Client: The target is a LuxR family transcriptional regulator, possibly one domain of it, and the binder is a nanobody.

Target sequence: MMRKLPNLTENFLGRAIAALETDAFAGLFFQWLMRCYEIDNTTMLAYFQNRPPELLFSHAQEKRVHEKLEDDYLTGAYLLDPFHALHIERAPEGLYRMRDIAPDQFTRNEYFSAYYRRTTLIDEVAYVAYPSEGVSVHVCLGRDASSGRVFSSRDMERAEQIAPIACALAARHWSNLRSTGDFRDSAVTEALQKRMEQEHGVALTGRQAEIALLILKGHSSASIAMRLEISPQTVKVFRKQLYRKCEISSQAELFSLMMPMLSSLEF

Starting nanobody: EVQLVESGGGQVETGGSLRLSCQASGSLSGIHFMAWFRQRPGKEREFVATINIIDDYPTYGSSVKGRFTISRDNAKSTVYLQMNSLKPEDTAVYYCYAFYNFELSWGQGTQVTVSS

Predicted starting complex, target first:
């Protein structure tokens, strides 16, 4: 007999099920998850097609890990979050890990520098569920500086084992969330083009704005080339043209220029 | 990869002070945050303090808040832990770590012993 879950997980699961569709659910759901594997914090978010994300629940032993959540993340930084990209791409329901999905240069000077580096997060996973059309719920679970540990192989095995249950509970509980319209990266690029022209007199092409967003999200020239189906050399030319038009010389300057715009975009 | 070297440990009497240092092998600018943990004899690791490299914001464990101060010196690529009003229960091996590029690097630890 092989046992992968700790004792009493069924008891905590039962409490979470009994609390479905009540305000107590999210806290009990998190307590069940903490009995299944080692977790330091959670952020449970809803993503929509036509509005910014909604914070459904959060908890952390060390409050610093979530200090910028409402002021920075919910207002604009989410556009650069690899987990938000899963919503846009309609990724299959299941478990995802930040280190597996993050762009290849994510940790250098983009989202990681502006928002993520100001947190104490060291490892993060998310259960991605779809409670209704155009809505995803992401149950994000983190390891942070309070433990000083990443998710172990055992933690990941347990996390994967319970993923069907975690996703089903999240989808059932938040099934009343609704979204209308379309939210696409093209809408963000179009808004960025408009703001750049209005505020700086700089006329970016659609491709230049698209590449700017991919750089800010942490994609290398090679990664951008793959995603856009063009050569890496072509990407390098576009980057040079973009930087020349913006009168900048670094990714850090690009981020400083564009992040305030992302935080205040109108669609 | 970042290598970390702790120093400044030793013996001190109750009520005394010590300053621990953790020197990184390169610039701090690539590091997300640095932190101190401690392991008391027969106990699990305990979080002590962090410092975020971007904004110098410190966070402290409840058992040391008000007595310990974490700080850094970028020119020396070093993070400090100033420990004041030391108690026998602060006796532990103190570990520095750094988080960068989805990885953790730990120092080898430095012993602090607080005598009655």
């Amino acid at each position: 007999m092989m046992r992968k879950l700790p004792n009493l997980t069924e008891n905590f699961l039962g409490r979470a099920i009994a609390a479905l569709e009540t305000d107590a659910f999210a806290g009990l759901f998190f307590q069940w998850l903490m009995r299944c594997y080692e977790i330091d914090n959670t952020t449970m978010l809803a993503y929509f097609q036509n509005r910014p994300p909604e914070l459904l629940f959060s908890h952390a032993q060390e409050k610093r890990v979530h200090e910028k959540l409402e002021d920075d993340y919910l207002t604009g930084a989410y556009l650069l979050d690899p987990f938000h990209a899963l919503h846009i791409e309609r990724a299959p329901e299941g478990l995802y890990r930040m280190r597996d999905i993050a762009p290849d240069q994510f940790t250098r000077n983009e989202y990681f520098s502006a928002y993520y580096r100001r947190t104490t997060l060291i490892d993060e996973v998310a259960y991605v569920a779809y409670p209704s059309e155009g809505v995803s719920v992401h149950v994000c679970l983190g390891r942070d500086a309070s433990s000083g540990r990443v998710f172990s192989s055992r933690d990941m095995e347990r996390a994967e084992q319970i993923a069907p249950i975690a996703c089903a509970l999240a989808a059932r509980h938040w099934s009343n969330l609704r979204s209308t319209g379309d939210f696409r990266d093209s809408a963000v690029t179009e808004a960025l083009q408009k703001r750049m022209e209005q505020e700086h007199g700089v006329a970016l092409t659609g491709r230049q704005a698209e590449i700017a967003l991919l750089i800010l999200k942490g994609h290398s020239s090679a990664s951008i080339a793959m995603r856009l189906e063009i050569s890496p050399q072509t990407v390098k030319v576009f980057r040079k043209q973009l930087y020349r038009k913006c009168e900048i010389s670094s990714q850090a300057e690009l981020f400083s220029l564009m992040m305030p715009m992302l935080s205040s975009l109108e669609f | 990869e970042v290598q970390l070297v702790e120093s400044g440990g030793g013996q001190v009497e109750t009520g005394g002070s010590l300053r621990l240092s953790c020197q990184a092998s390169g610039s701090l600018s690539g590091i997300h945050f640095m932190a101190w943990f401690r392991q008391r004899p027969g106990k699990e690791r305990e979080f002590v303090a962090t410092i975020n490299i971007i904004d110098d914001y410190p966070t402290y464990g409840s058992s040391v808040k008000g007595r310990f101060t974490i700080s850094r010196d970028n020119a020396k690529s070093t993070v400090y832990l100033q420990m004041n009003s030391l108690k026998p229960e602060d006796t532990a091996v103190y570990y520095c770590y750094a988080f960068y590029n989805f990885e953790l690097s730990w120092g080898q630890g430095t012993q602090v012993t607080v005598s009655s």

Where is the site?

Consultant: It spans target helix residues, including R64, T107, S113 and Y116 to R118, strand residue I122, and loops at E62, T119 to L121 and A145 to V150. Nanobody numbering is sequential. All structures and binding outcomes here are computed estimates, not measurements.

Client: The first trial changes the binder from D to Y at position 55 and F to Y at position 102. Keep or toss?

Consultant: Toss; predicted binding worsens sharply. D55 in CDR2 forms a salt bridge with target R64, and F102 in CDR3 nestles against target M98, R99, A102, F106 and T107. The variant has no reliable pose, and neither replacement can be singled out.

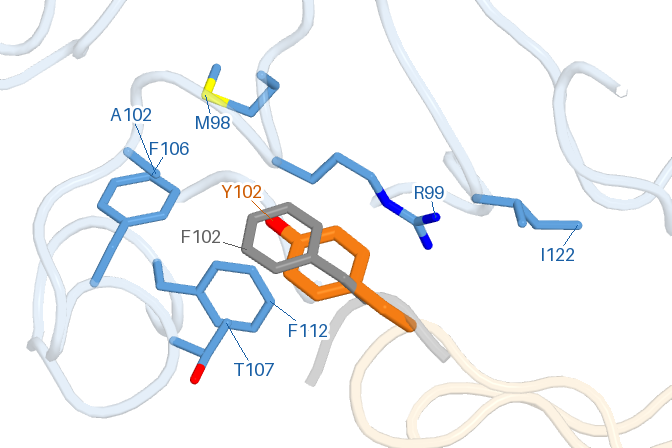
F to Y at position 102 near target M98, F106 and T107, with the old side chain gray, the new orange and target residues blue. These views use one predicted model apiece and draw its polar contacts as dashes; the description keeps to bonds found in a majority of the models.

Client: How does Y to H at position 97 fare against the running best?

Consultant: Far worse, by prediction. Y97 in CDR3 rests on target G148, whereas the histidine variant finds no dependable placement. A smaller, more polar ring may suit this spot poorly.

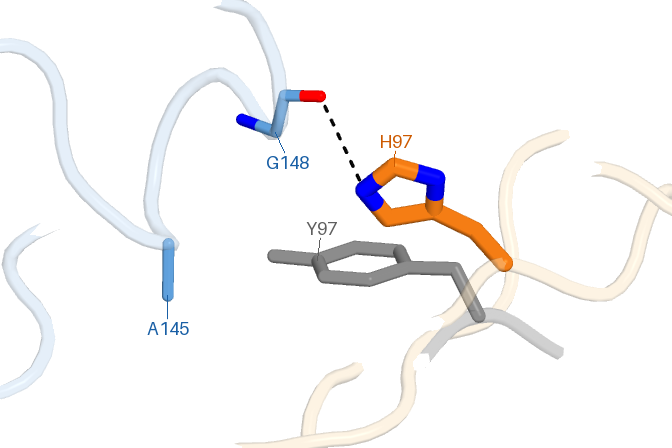
Y to H at position 97, with target A145 and G148.

Client: Do H to F at position 32 and I to L at position 54 favour binding?

Consultant: They are predicted to disfavour it. H32 in CDR1 hydrogen-bonds to the target backbone at Y116, R117 and T119, while I54 in CDR2 lies against target S113, R117 and R118. Phenylalanine's side chain cannot make those bonds, but the new pose is uncertain and either replacement could be responsible.

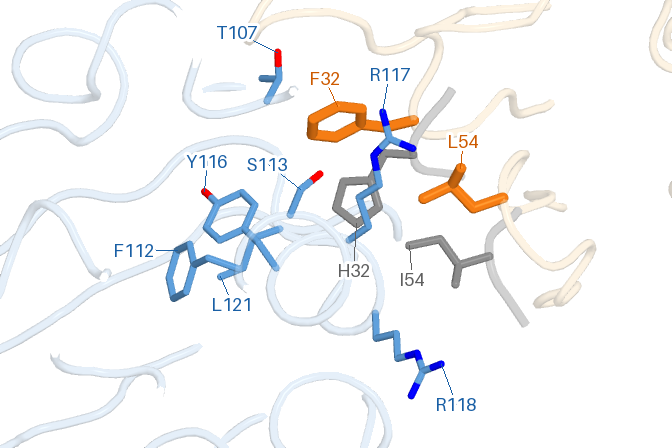
H to F at position 32 and I to L at position 54, with target S113, Y116, R117 and R118.

Client: Keep or toss glutamine replacements: I to Q at position 31, H to Q at position 32 and N to Q at position 101?

Consultant: Either; predicted binding is about unchanged, so the starting design stays. Q31 retains the backbone bond to target R117. Q32 still bonds to target Y116 and T119, suggesting that another hydrogen-bond donor can serve here. Q101 keeps the bond to target T107 and adds contact with target F112.

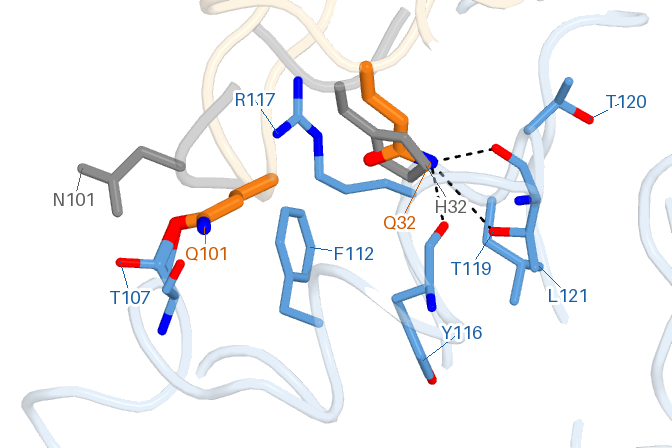
H to Q at position 32 and N to Q at position 101, with target T107, F112, Y116 and T119.

Client: How does Y to A at position 57 compare?

Consultant: About equally in the model, and it is not adopted. Y57 in CDR2 leans on target R64, which alanine only grazes. The D55 salt bridge and some H32 hydrogen bonds also disappear, so the contacts do not explain the even result.

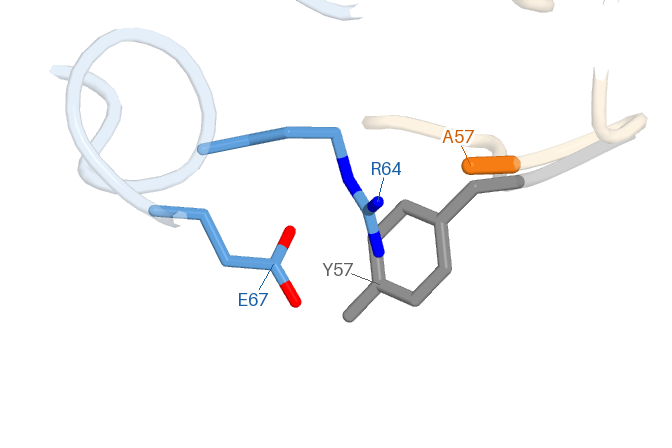
Y to A at position 57, with target R64 and E67.

Client: Comment on G to D at position 30 with F to D at position 102.

Consultant: The pair favours predicted binding and becomes the running best. G30 brushes target R117, while D30 has no stable partner. D102 gives up phenylalanine's packing and only skims target T107 and I122. Binder Y97 gains a bond to the target G148 backbone, but binder N101 loses its bond to target T107. These contacts offer no clear explanation.

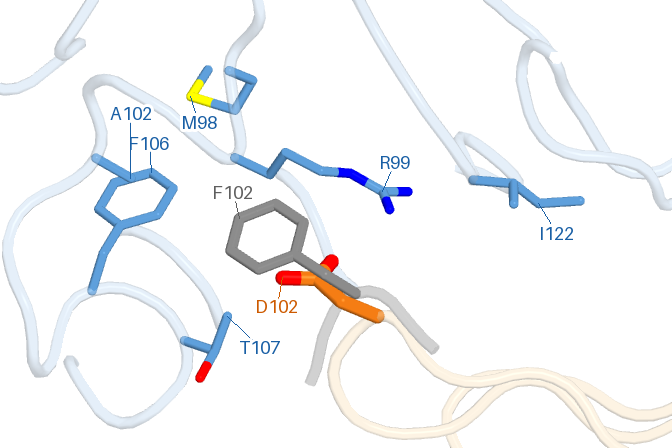
F to D at position 102, with target R99, F106, T107 and I122.

Client: Keep or toss H to D at position 32, N to D at position 52 and T to H at position 59?

Consultant: Toss; expected binding falls steeply, with no trustworthy pose. H32 and N52 bond to the target backbone around R117, and T59 bonds to target E62. Aspartate cannot donate hydrogen bonds to backbone carbonyls, a plausible cost, although the replacements cannot be separated.

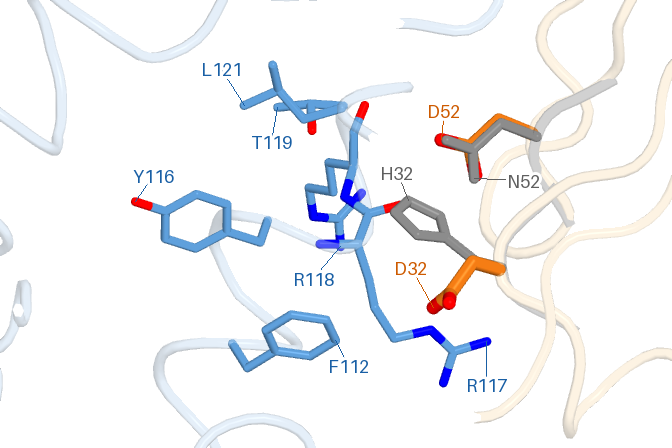
H to D at position 32 and N to D at position 52, laid onto the earlier design's pose, with target Y116, R117 and T119.

Client: How does the binder fare with S to D at position 29, I to L at position 31 and N to I at position 52?

Consultant: Better, the prediction says, and all three carry forward. The old residues each hydrogen-bond to target R117, and those bonds fade here. Instead, I52 in CDR2 settles against target R64, R118, T119 and T120, and binder Y97 switches its bond from target G148 to A145. Arginine and threonine offer nonpolar carbon surfaces that may suit isoleucine, though the credit belongs to the group.

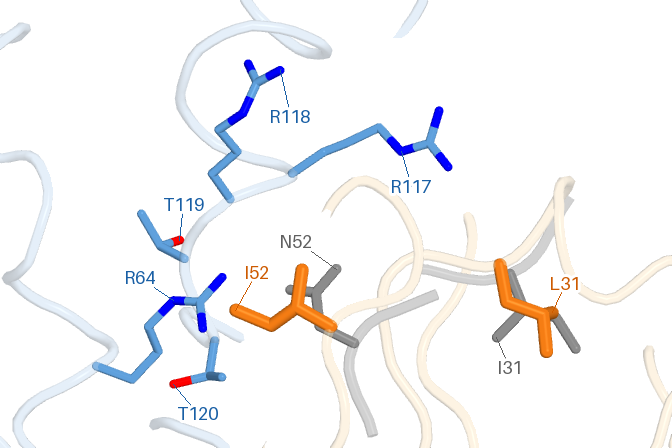
N to I at position 52 and I to L at position 31, with target R64 and R117 to T120.

Client: Does Y to F at position 97 favour or disfavour binding?

Consultant: It favours modelled binding, giving a new running best. Removing the hydroxyl forfeits the bond to target A145, but the ring stays on target G148 and now meets target I122. Together with the histidine result, this suggests a preference for a nonpolar ring.

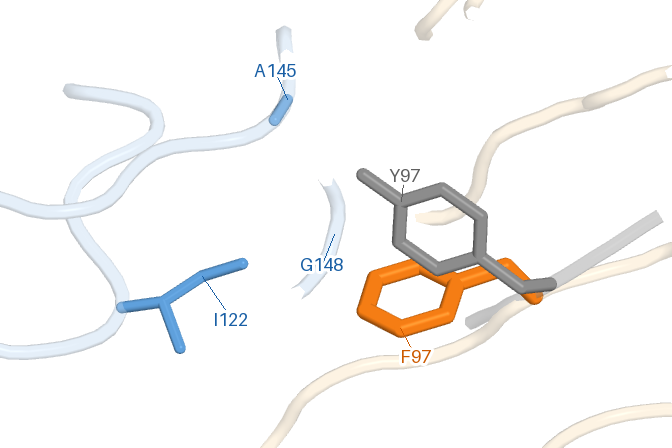
Y to F at position 97, with target I122, A145 and G148.

Client: I to L at position 52 and F to W at position 99: keep or toss?

Consultant: Toss; computed binding worsens. L52 loses isoleucine's contact with target T119, while W99 sits on target I122 as phenylalanine does. Binder F47 leaves target A145, and binder L31 loses the backbone bond to target R117 that it shows in the running best. Either new shape may disturb the fit.

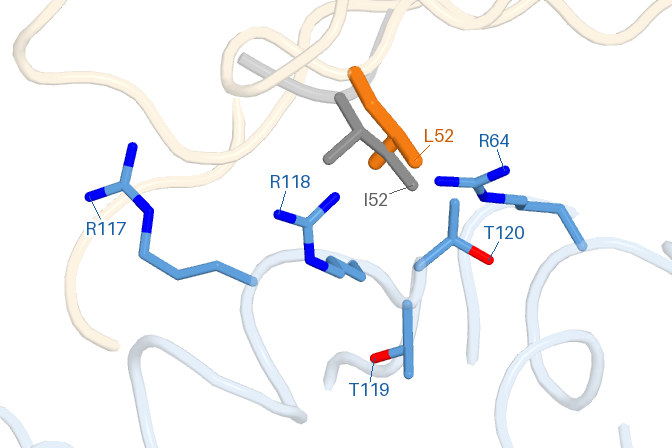
I to L at position 52, with target R64, R118, T119 and T120.

Client: How does I to W at position 54 fare?

Consultant: Worse, as predicted binding goes. Both side chains touch target S113, R117 and R118, so the contacts alone give no reason. The bulky ring may fit less comfortably.

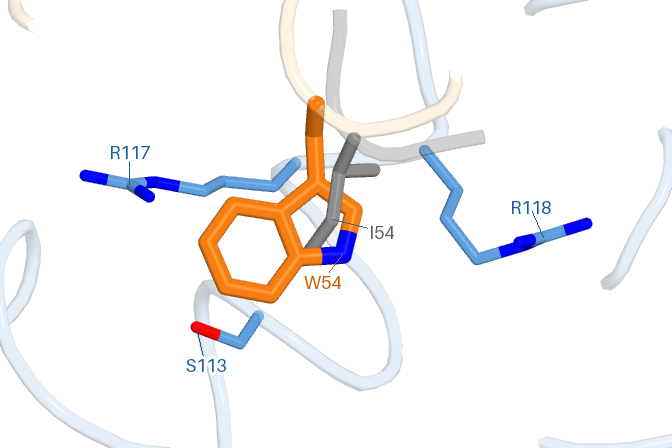
I to W at position 54, with target S113, R117 and R118.

Client: Comment on I to M at position 54 with L to D at position 104.

Consultant: They strongly disfavour predicted binding, leaving no credible pose. I54 rests against the target helix, and L104 in CDR3 against target V150. A charge beside valine could be costly, but the flexible methionine may contribute too.

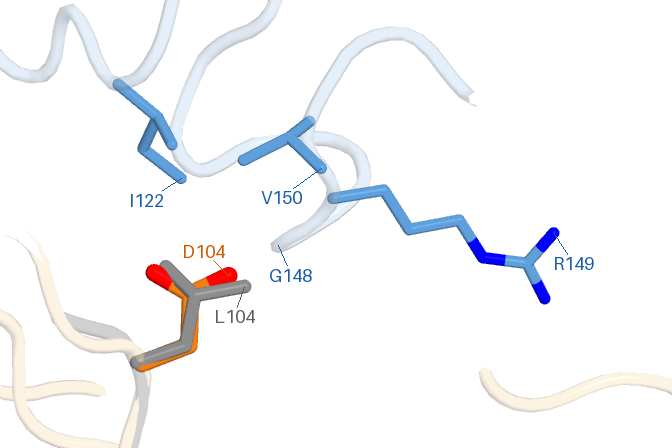
L to D at position 104, laid onto the earlier design's pose, with target I122, R149 and V150.

Client: Keep or toss I to D at position 54 with D to R at position 102?

Consultant: Toss; modelled binding declines. D54 trades its helix packing for a salt bridge with target R117. Position 102 goes from grazing target I122 to grazing target Y116, and binder F97 loses target I122. The new charge pair apparently fails to offset the other changes.

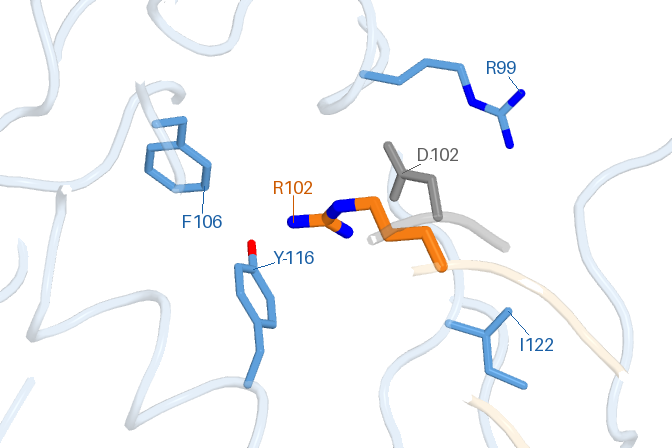
D to R at position 102, with target R99, F106, Y116 and I122.

Client: How do I to V at position 54, F to L at position 99 and N to D at position 101 compare?

Consultant: The variant is expected to fare worse. The shorter V54 no longer reaches target S113, and binder H32 loses its bond to target R117. L99 keeps contact with target I122, while D101 turns a glancing touch on target T107 into a hydrogen bond. Reduced packing may outweigh that gain.

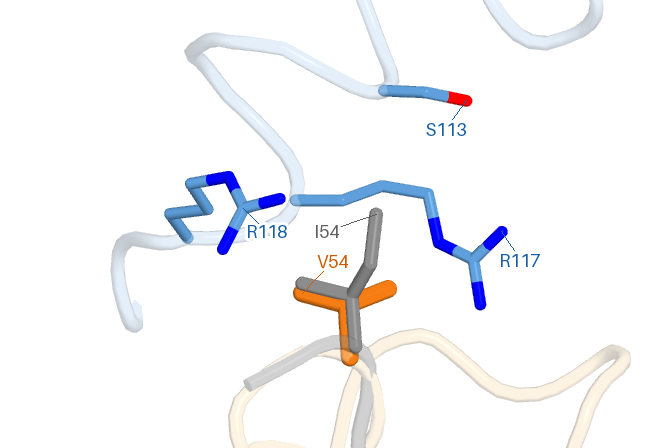
I to V at position 54, with target S113, R117 and R118.

Client: Do L to F at position 31 and L to F at position 104 favour binding?

Consultant: They heavily disfavour it in the prediction. F31 preserves the backbone bond to target R117, and F104 still meets target V150, so the contacts leave the drop unexplained.

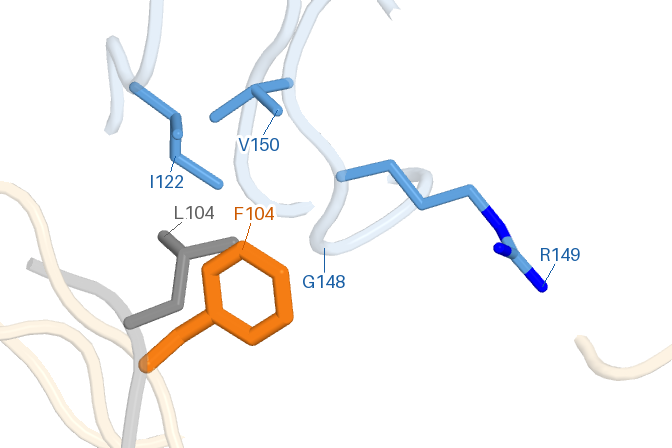
L to F at position 104, with target I122, R149 and V150.

Client: Which design is best overall?

Consultant: The one carrying D29, D30, L31, I52, F97 and D102. Its predicted binding is far better than the start's, with moderate confidence in the interface.

Final sequence: EVQLVESGGGQVETGGSLRLSCQASGSLDDLHFMAWFRQRPGKEREFVATIIIIDDYPTYGSSVKGRFTISRDNAKSTVYLQMNSLKPEDTAVYYCFAFYNDELSWGQGTQVTVSS

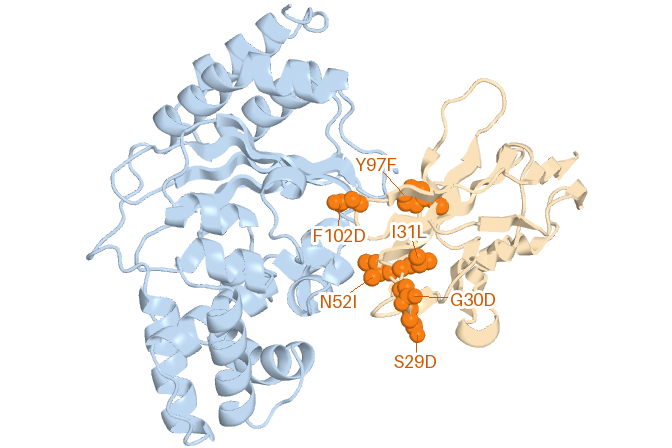
The final complex, with the target pale blue, the binder pale orange and side chains that differ from the start as orange spheres.

Client: What does this target want from a binder?

Consultant: The predictions favour a hydrogen-bond donor at binder position 32, histidine or perhaps glutamine, facing the target backbone from Y116 to T119. They favour isoleucine at 52 and 54 against the target's arginine-rich surface, a nonpolar ring at 97 by target I122 and G148, and leucine at 104 beside target V150. Binder F33, F37, F47 and F99 supply further aromatic packing around target I122 and the loop from A145 to G148, though the first three are never varied. D55 pairs with target R64, while the Y57 ring appears dispensable.

The clearest things to avoid are histidine at 97 and tryptophan at 54. Phenylalanine or aspartate at 32 or 104 also accompanies poorer predictions, but only alongside other replacements. Overall, the predictions favour well-fitted nonpolar contact over simply adding bulk, hydrogen bonds or salt bridges.